A site that mixes small nonpolar side chains with exposed charges poses a chemical problem: a binder must cover the greasy parts without leaving polar groups stranded away from water. The target here is a SnoaL-like domain-containing protein from leotiomyceta, and its site spans strands, helices and proline-containing loops. The binder is a 65-residue minibinder.

Target sequence: MSRDALLVDVEKTWNEHLIDQPTQTAEQIKAGKALIELFLATFVYHDYNRTRELVSEDYIQHNPTLGTGRESIIEFAERETTDPNRPFKCNWKRILVDGQFVVAHIHVEAYDGTDGVRVVEILRYEKGVFTEHWDTAAPVPPKSEWKNQNGLF

Starting binder: SKSDLTKDEKIELFREAAKRYRNGAGFGSVGDWLSQYLEPYEATLVMLLIFNGYSAEQARPLIKN

Structure prediction before any mutation:
Amino acid sequence: MSRDALLVDVEKTWNEHLIDQPTQTAEQIKAGKALIELFLATFVYHDYNRTRELVSEDYIQHNPTLGTGRESIIEFAERETTDPNRPFKCNWKRILVDGQFVVAHIHVEAYDGTDGVRVVEILRYEKGVFTEHWDTAAPVPPKSEWKNQNGLF
Amino acid sequence: SKSDLTKDEKIELFREAAKRYRNGAGFGSVGDWLSQYLEPYEATLVMLLIFNGYSAEQARPLIKN
């Protein structure tokens, strides 16, 4: 897959799919787009050379079920995102940037008849690379269990 | 429902799924195995509790009868 297609997808995602974005500086926008690029390069395009350019070697993982270090991201991507019948599909809802922290609120599609998964991703971005990661994920419950009609995002 | 499992039976599925995941099976693969026994939402919930690092004891109040 060409690097040009990856960057087109980053720009499309940033410009067309985000909700309720605050006014952001050029530096904040660069960081937010870098997070989209990391996810697309790693989980969609499997362009791991680009993944390694975007992630520090000693990348710190705080999800206790995942390995740590840059290569652990690639191991996860190979295990979880390479089934051609279940391509990784992430619907970006908002990206917030404050100092070195980039926060994404996303929906990840599931191929199991449910409405998928809600995820909050928090990453540290320093000097053009991601160095640290936290996450939490929860399933979208059946609509019959919802106690309001405000939507998920 | 695919079956009328008791909560104790669902917790044993949780323990086995967590063991498989910890031993290197993929999230999707273990989820497919769970789907033989659990409805889709239940299987996804179990896998996400495992992914978030819950023990079986922490998960028990979150899993429906």

Every structure and binding outcome here comes from computation rather than experiment. Each candidate makes one or more swaps in the template, meaning the best binder so far. Swapped residues always belong to the binder.

Q: Y41, in binder helix 3, lies against target P139, V140, P141 and P142. Is Y41L a gain-of-affinity swap?

A: No, it reduces predicted affinity. The candidate has no reliable bound pose. Leucine may be too small to cover this proline-rich stretch as an aromatic ring does.

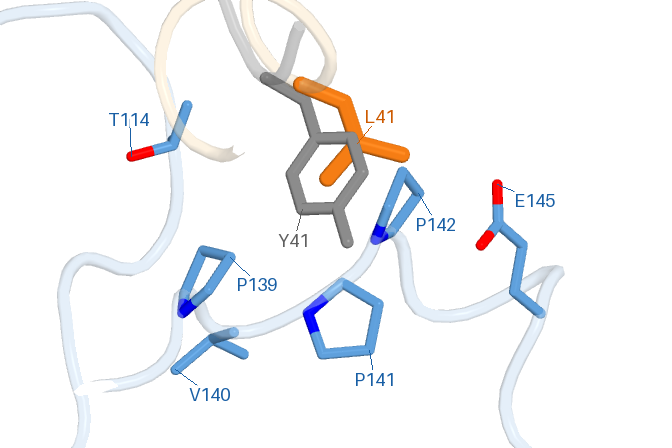
Y41L overlaid on the template's pose, with the old side chain gray, the new one orange and target residues, including P139 to P142, blue. These views use one predicted model apiece and draw its polar contacts as dashes; only those that persist from model to model count as bonds in the text.

Q: L48, also in helix 3, rests on target V117, A138 and P139. How does L48V compare with the template?

A: It probably outperforms it by far, and becomes the new template. V48 keeps those partners and adds target A137, while binder F51 gains target D135 and A137. The shorter side chain may let the helix settle closer to the strands.

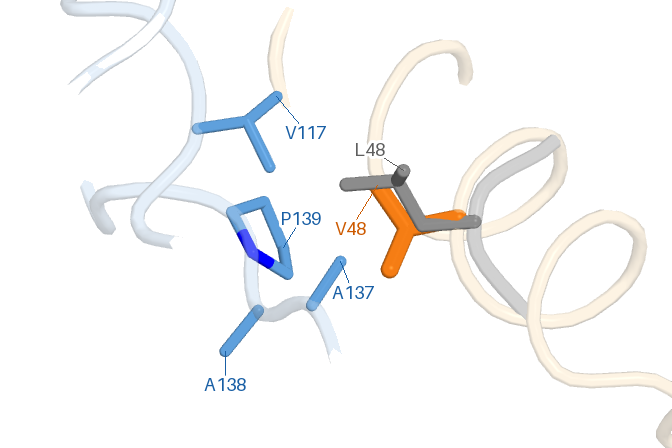
L48V with target V117, A137, A138 and P139.

Q: F27, in helix 2, hydrogen-bonds through its backbone to target E80. How does F27H change binding?

A: It sharply erodes predicted binding, and no dependable pose emerges. Histidine could make the same backbone bond, so that contact does not explain the loss.

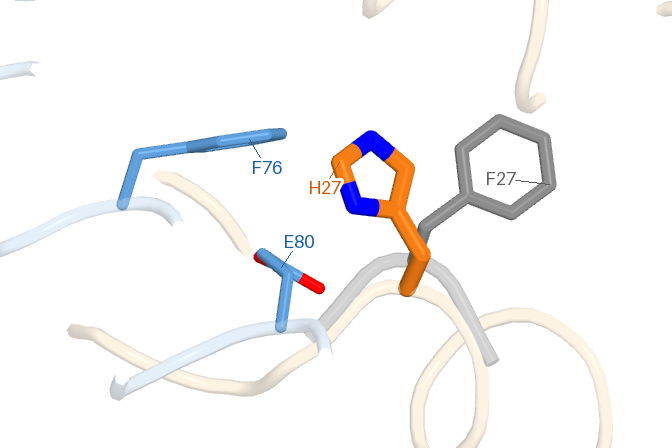
F27H with target F76 and E80.

Q: Weaker or stronger: the binder with F27L, at that same backbone contact with target E80?

A: Stronger, by prediction, and the swap is carried forward. L27 keeps the bond and also nestles against E80, while binder Y21 regains its starting contacts with target T65. Given the histidine result, this position may prefer a flexible nonpolar side chain.

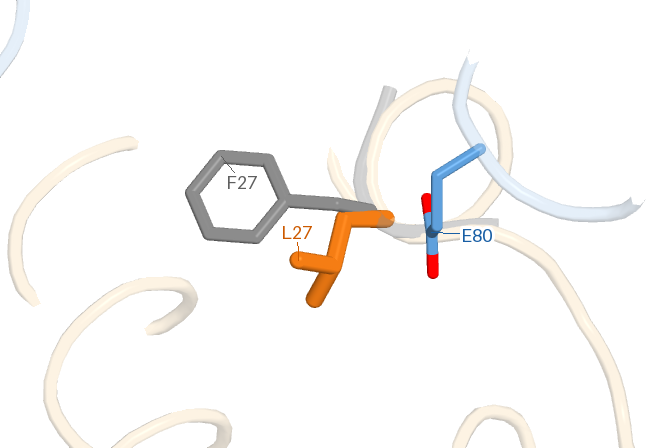
F27L with target E80.

Q: G28, in helix 2, only grazes target E80 and R86. Does G28E raise affinity?

A: No, predicted affinity falls steeply. E28 forms a salt bridge with target R86, but binder F51 loses target D135. Making room for a side chain here may shift the binder, costing more than the charge pair returns.

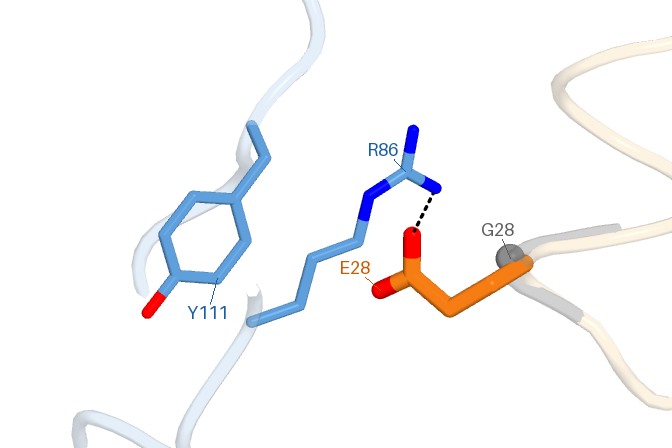
G28E with target R86 and Y111.

Q: Y41 covers target P139 to P142. F51, in helix 3, touches target L66, F76 and D135, and its backbone bonds to target N63 and T65. How does Y41T with F51L compare with the template?

A: It probably underperforms badly, and its placement is uncertain. Removing two aromatic rings likely strips away packing, though the cost cannot be divided between them.

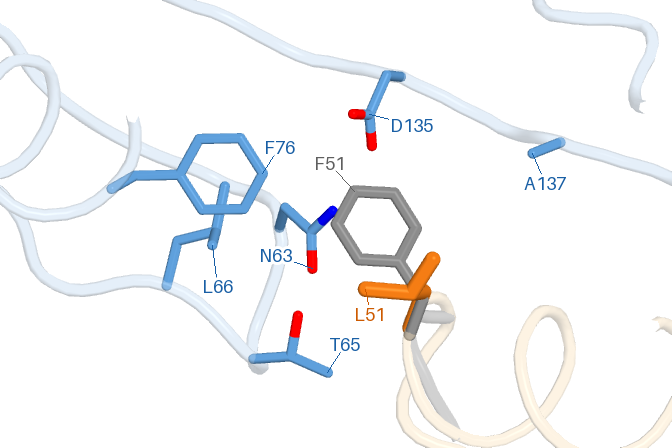
F51L with target residues including L66, F76 and D135.

Q: D32, in helix 2, forms a salt bridge with target R86, while F51 sits against target L66 and F76. What do D32W and F51L together do to binding?

A: They severely erode modelled binding, leaving no trustworthy pose. Losing the charge pair, shrinking the ring to leucine or adding tryptophan's bulk could each contribute. F51L is never tested alone.

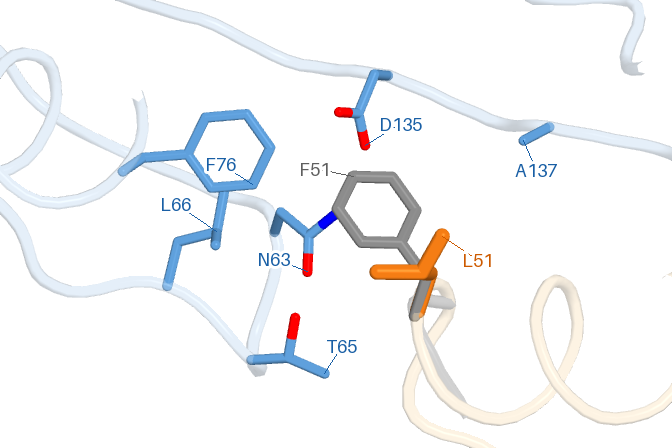
F51L overlaid on the template's pose, near target L66, F76 and D135.

Q: G28 skims target E80 and R86, and D32 pairs with that arginine. Weaker or stronger: the binder with G28S and D32S?

A: Weaker, as computed. S28 touches target R86, but S32 finds no steady partner and binder F51 loses target D135. The missing salt bridge and crowding at position 28 are both plausible causes.

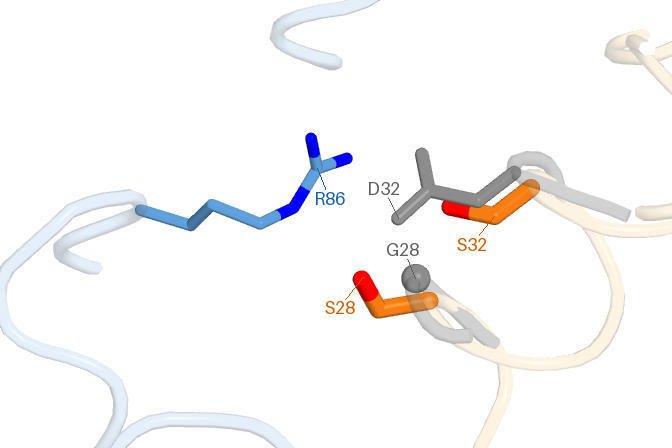
G28S and D32S with target R86.

Q: G24, in a binder loop, brushes target R79, and F51 contacts target L66, F76 and D135. Do G24E and F51D improve affinity?

A: No, they greatly reduce predicted affinity, and the model cannot place the binder with confidence. Aspartate would seem ill suited to a nonpolar patch beside another acid, but G24E may share the blame.

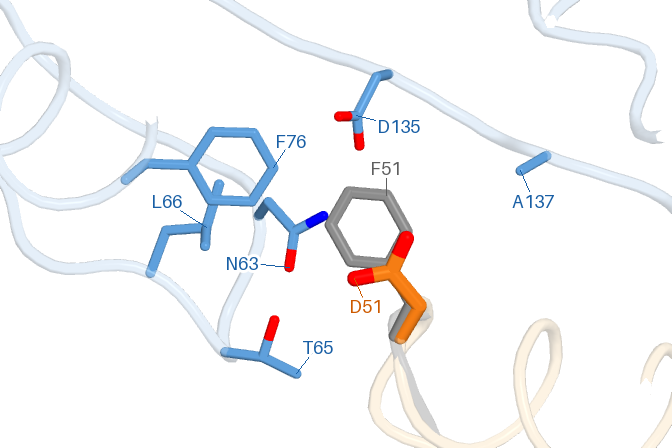
F51D overlaid on the template's pose, near target L66, F76 and D135.

Q: P40, in helix 3, has only marginal contact with target D112 and T114. How does P40H fare against the template?

A: It probably falls far short, with no reliable pose. Such light contacts do not explain this, although proline may help shape the binder's own backbone.

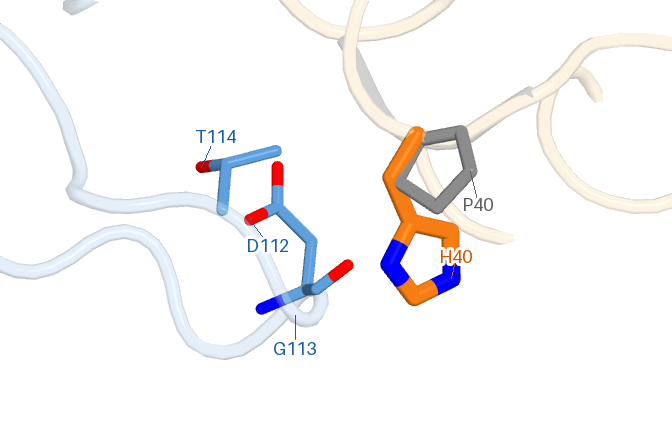
P40H overlaid on the template's pose, near target D112, G113 and T114.

Q: Loop residue G26 grazes target R79 and E80, and N52, in helix 3, hydrogen-bonds to the backbone of target A137. How do G26S and N52M change binding?

A: They boost predicted binding, and both enter the template. S26 leans on target R79, and M52 lies along target D135, T136 and A137. Binder V48 gives up target A138, and binder F51 gives up D135. The new packing apparently outweighs these losses, though neither swap can take sole credit.

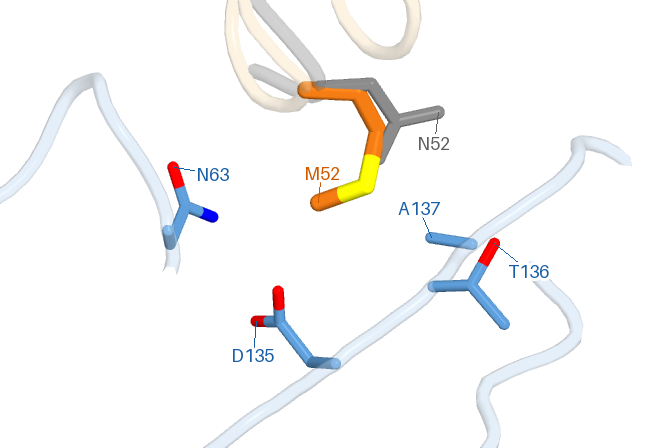
N52M with target N63, D135, T136 and A137.

Q: Y41 still spans target P139 to P142. Weaker or stronger: the binder with Y41G?

A: Weaker, in the prediction. G41 scarcely reaches target T114, and binder M52 loses target D135, although binder K64 gains a salt bridge with target E145. As with leucine, the likely cost is the loss of a broad ring against the prolines.

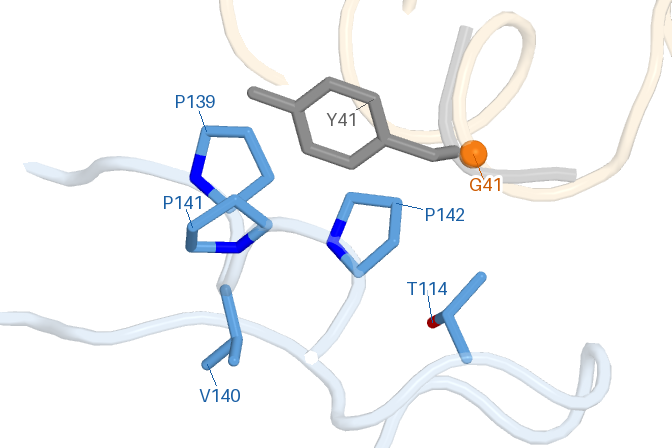
Y41G with target T114 and P139 to P142.

Q: T44, in helix 3, hydrogen-bonds to target D112 and touches target P139. Is T44Y a gain-of-affinity swap?

A: No, it lowers expected affinity. Y44 reaches target A110, D112 and G116, but threonine's hydrogen bond and proline contact are gone, and binder V48 loses target V117. The ring may prop the helix away from the strands.

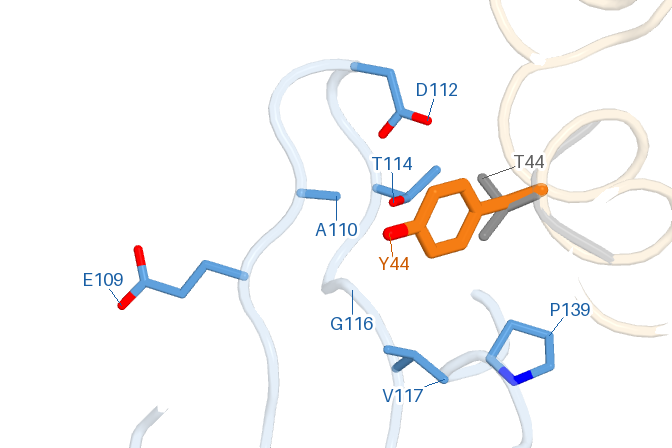
T44Y with target residues including A110, D112, G116 and V117.

Q: S26 rests against target R79. How does S26W compare with the template?

A: It probably underperforms by a wide margin. W26 still touches R79, but binder L27 loses its packing against target E80, and binder F51 its backbone bond to target N63. Bulk in this loop seems to disturb the fit elsewhere.

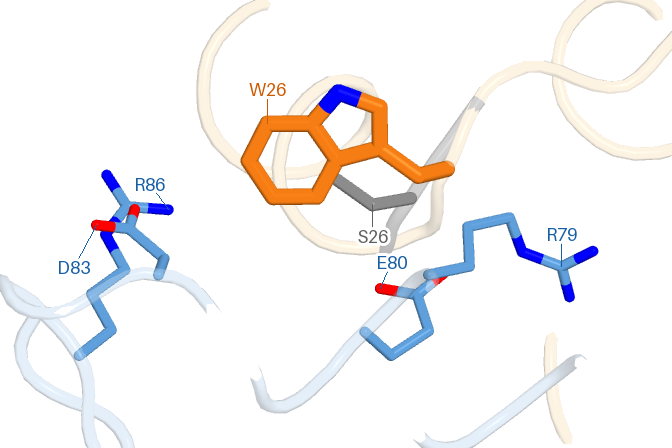
S26W with target R79, E80, D83 and R86.

Q: S29, in helix 2, hardly contacts target R86. What does S29D do to binding?

A: It leaves predicted binding about as is, and the template keeps serine. D29 makes a salt bridge with R86, which may add little because binder D32 already pairs with that charge.

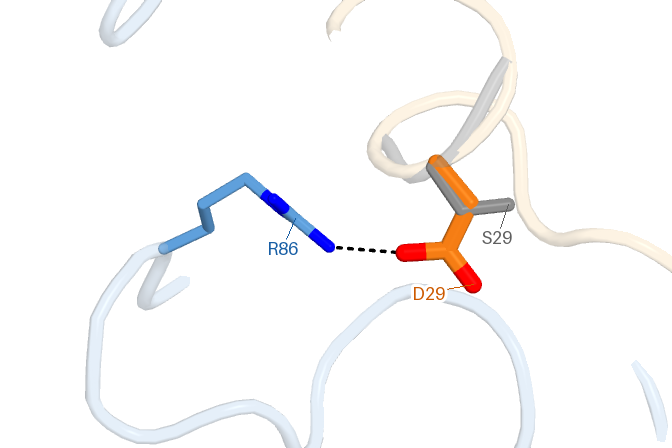
S29D with target R86.

Q: T44 links target D112 and P139. Weaker or stronger: the binder with T44W?

A: Weaker, as modelled. W44 presses against target A110, D112 and V117 and hydrogen-bonds to D112 and T114, but leaves P139. Both aromatic swaps here suggest that a compact fit matters more than extra contacts.

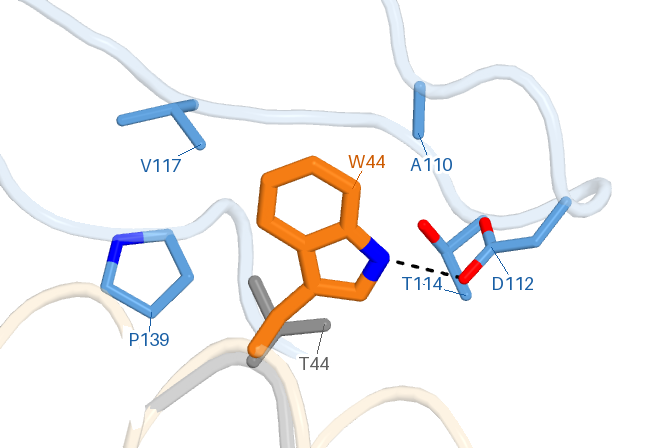
T44W with target A110, D112, T114, V117 and P139.

Q: L27 meets target E80 through packing and a backbone bond, while loop residue K64 only brushes target E145. Do L27V and K64L increase affinity?

A: No, computed affinity drops sharply. V27 keeps both contacts, and L64 has no steady partner. Binder Y21 and F51 lose hydrogen bonds to target T65 and N63 respectively, and binder S26 leaves target R79. Valine's branching near the backbone may distort helix 2, but the lysine's loss could matter too.

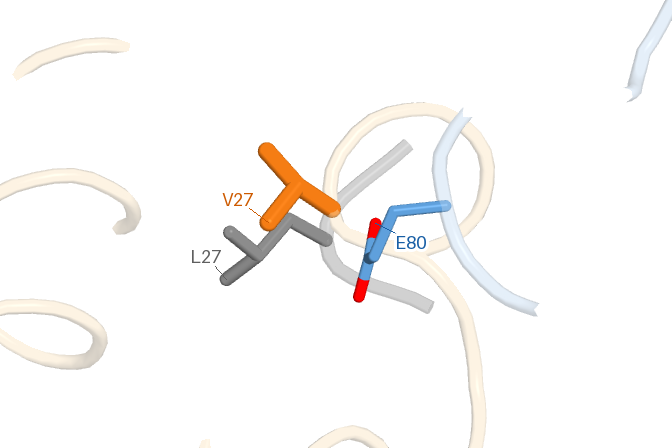
L27V with target E80.

Q: M52 stretches along target D135, T136 and A137. How does M52Q measure up to the template?

A: It probably matches it, and methionine stays. Q52 still touches target T136 and A137, and hydrogen-bonds to D135 and the A137 backbone. These bonds may offset the cost of burying a polar group.

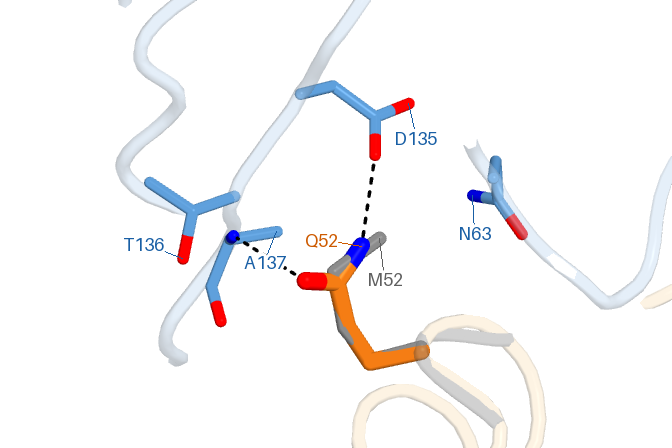
M52Q with target N63, D135, T136 and A137.

The best design overall carries G26S, F27L, L48V and N52M. It is predicted to bind far better than the start, with a confidently modelled interface.

Final binder: SKSDLTKDEKIELFREAAKRYRNGASLGSVGDWLSQYLEPYEATLVMVLIFMGYSAEQARPLIKN

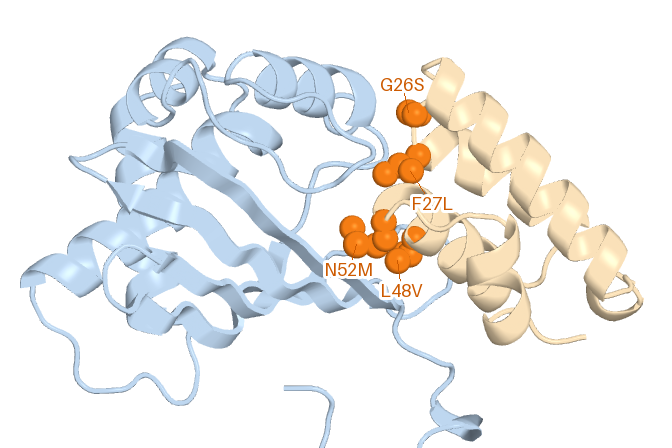
The whole final complex, with the target pale blue, the binder pale orange and side chains that differ from the start as orange spheres.

The predictions favor a binder whose helix 3 carries most of the packing. They favor aromatic rings at binder Y41, against target P139 to P142, and probably at binder F51, against target L66 and F76, though F51 is only changed in paired swaps. Between them, compact side chains do best at binder T44, by target D112, and binder V48, by target V117 and A137, while binder L45 rests on target P139. Binder position 52 accepts methionine or glutamine along the strand.

Around this core, the predictions favor a small residue at binder position 26 beside target R79, leucine at 27 beside target E80, and glycine at 28, whose backbone bonds to target R86 in the final model. Binder D32 pairs with that arginine, and binder Y21 bonds to target T65. The predictions disfavor large rings at binder positions 26 and 44, histidine at 27 or 40, and new salt bridges that come at the expense of existing packing.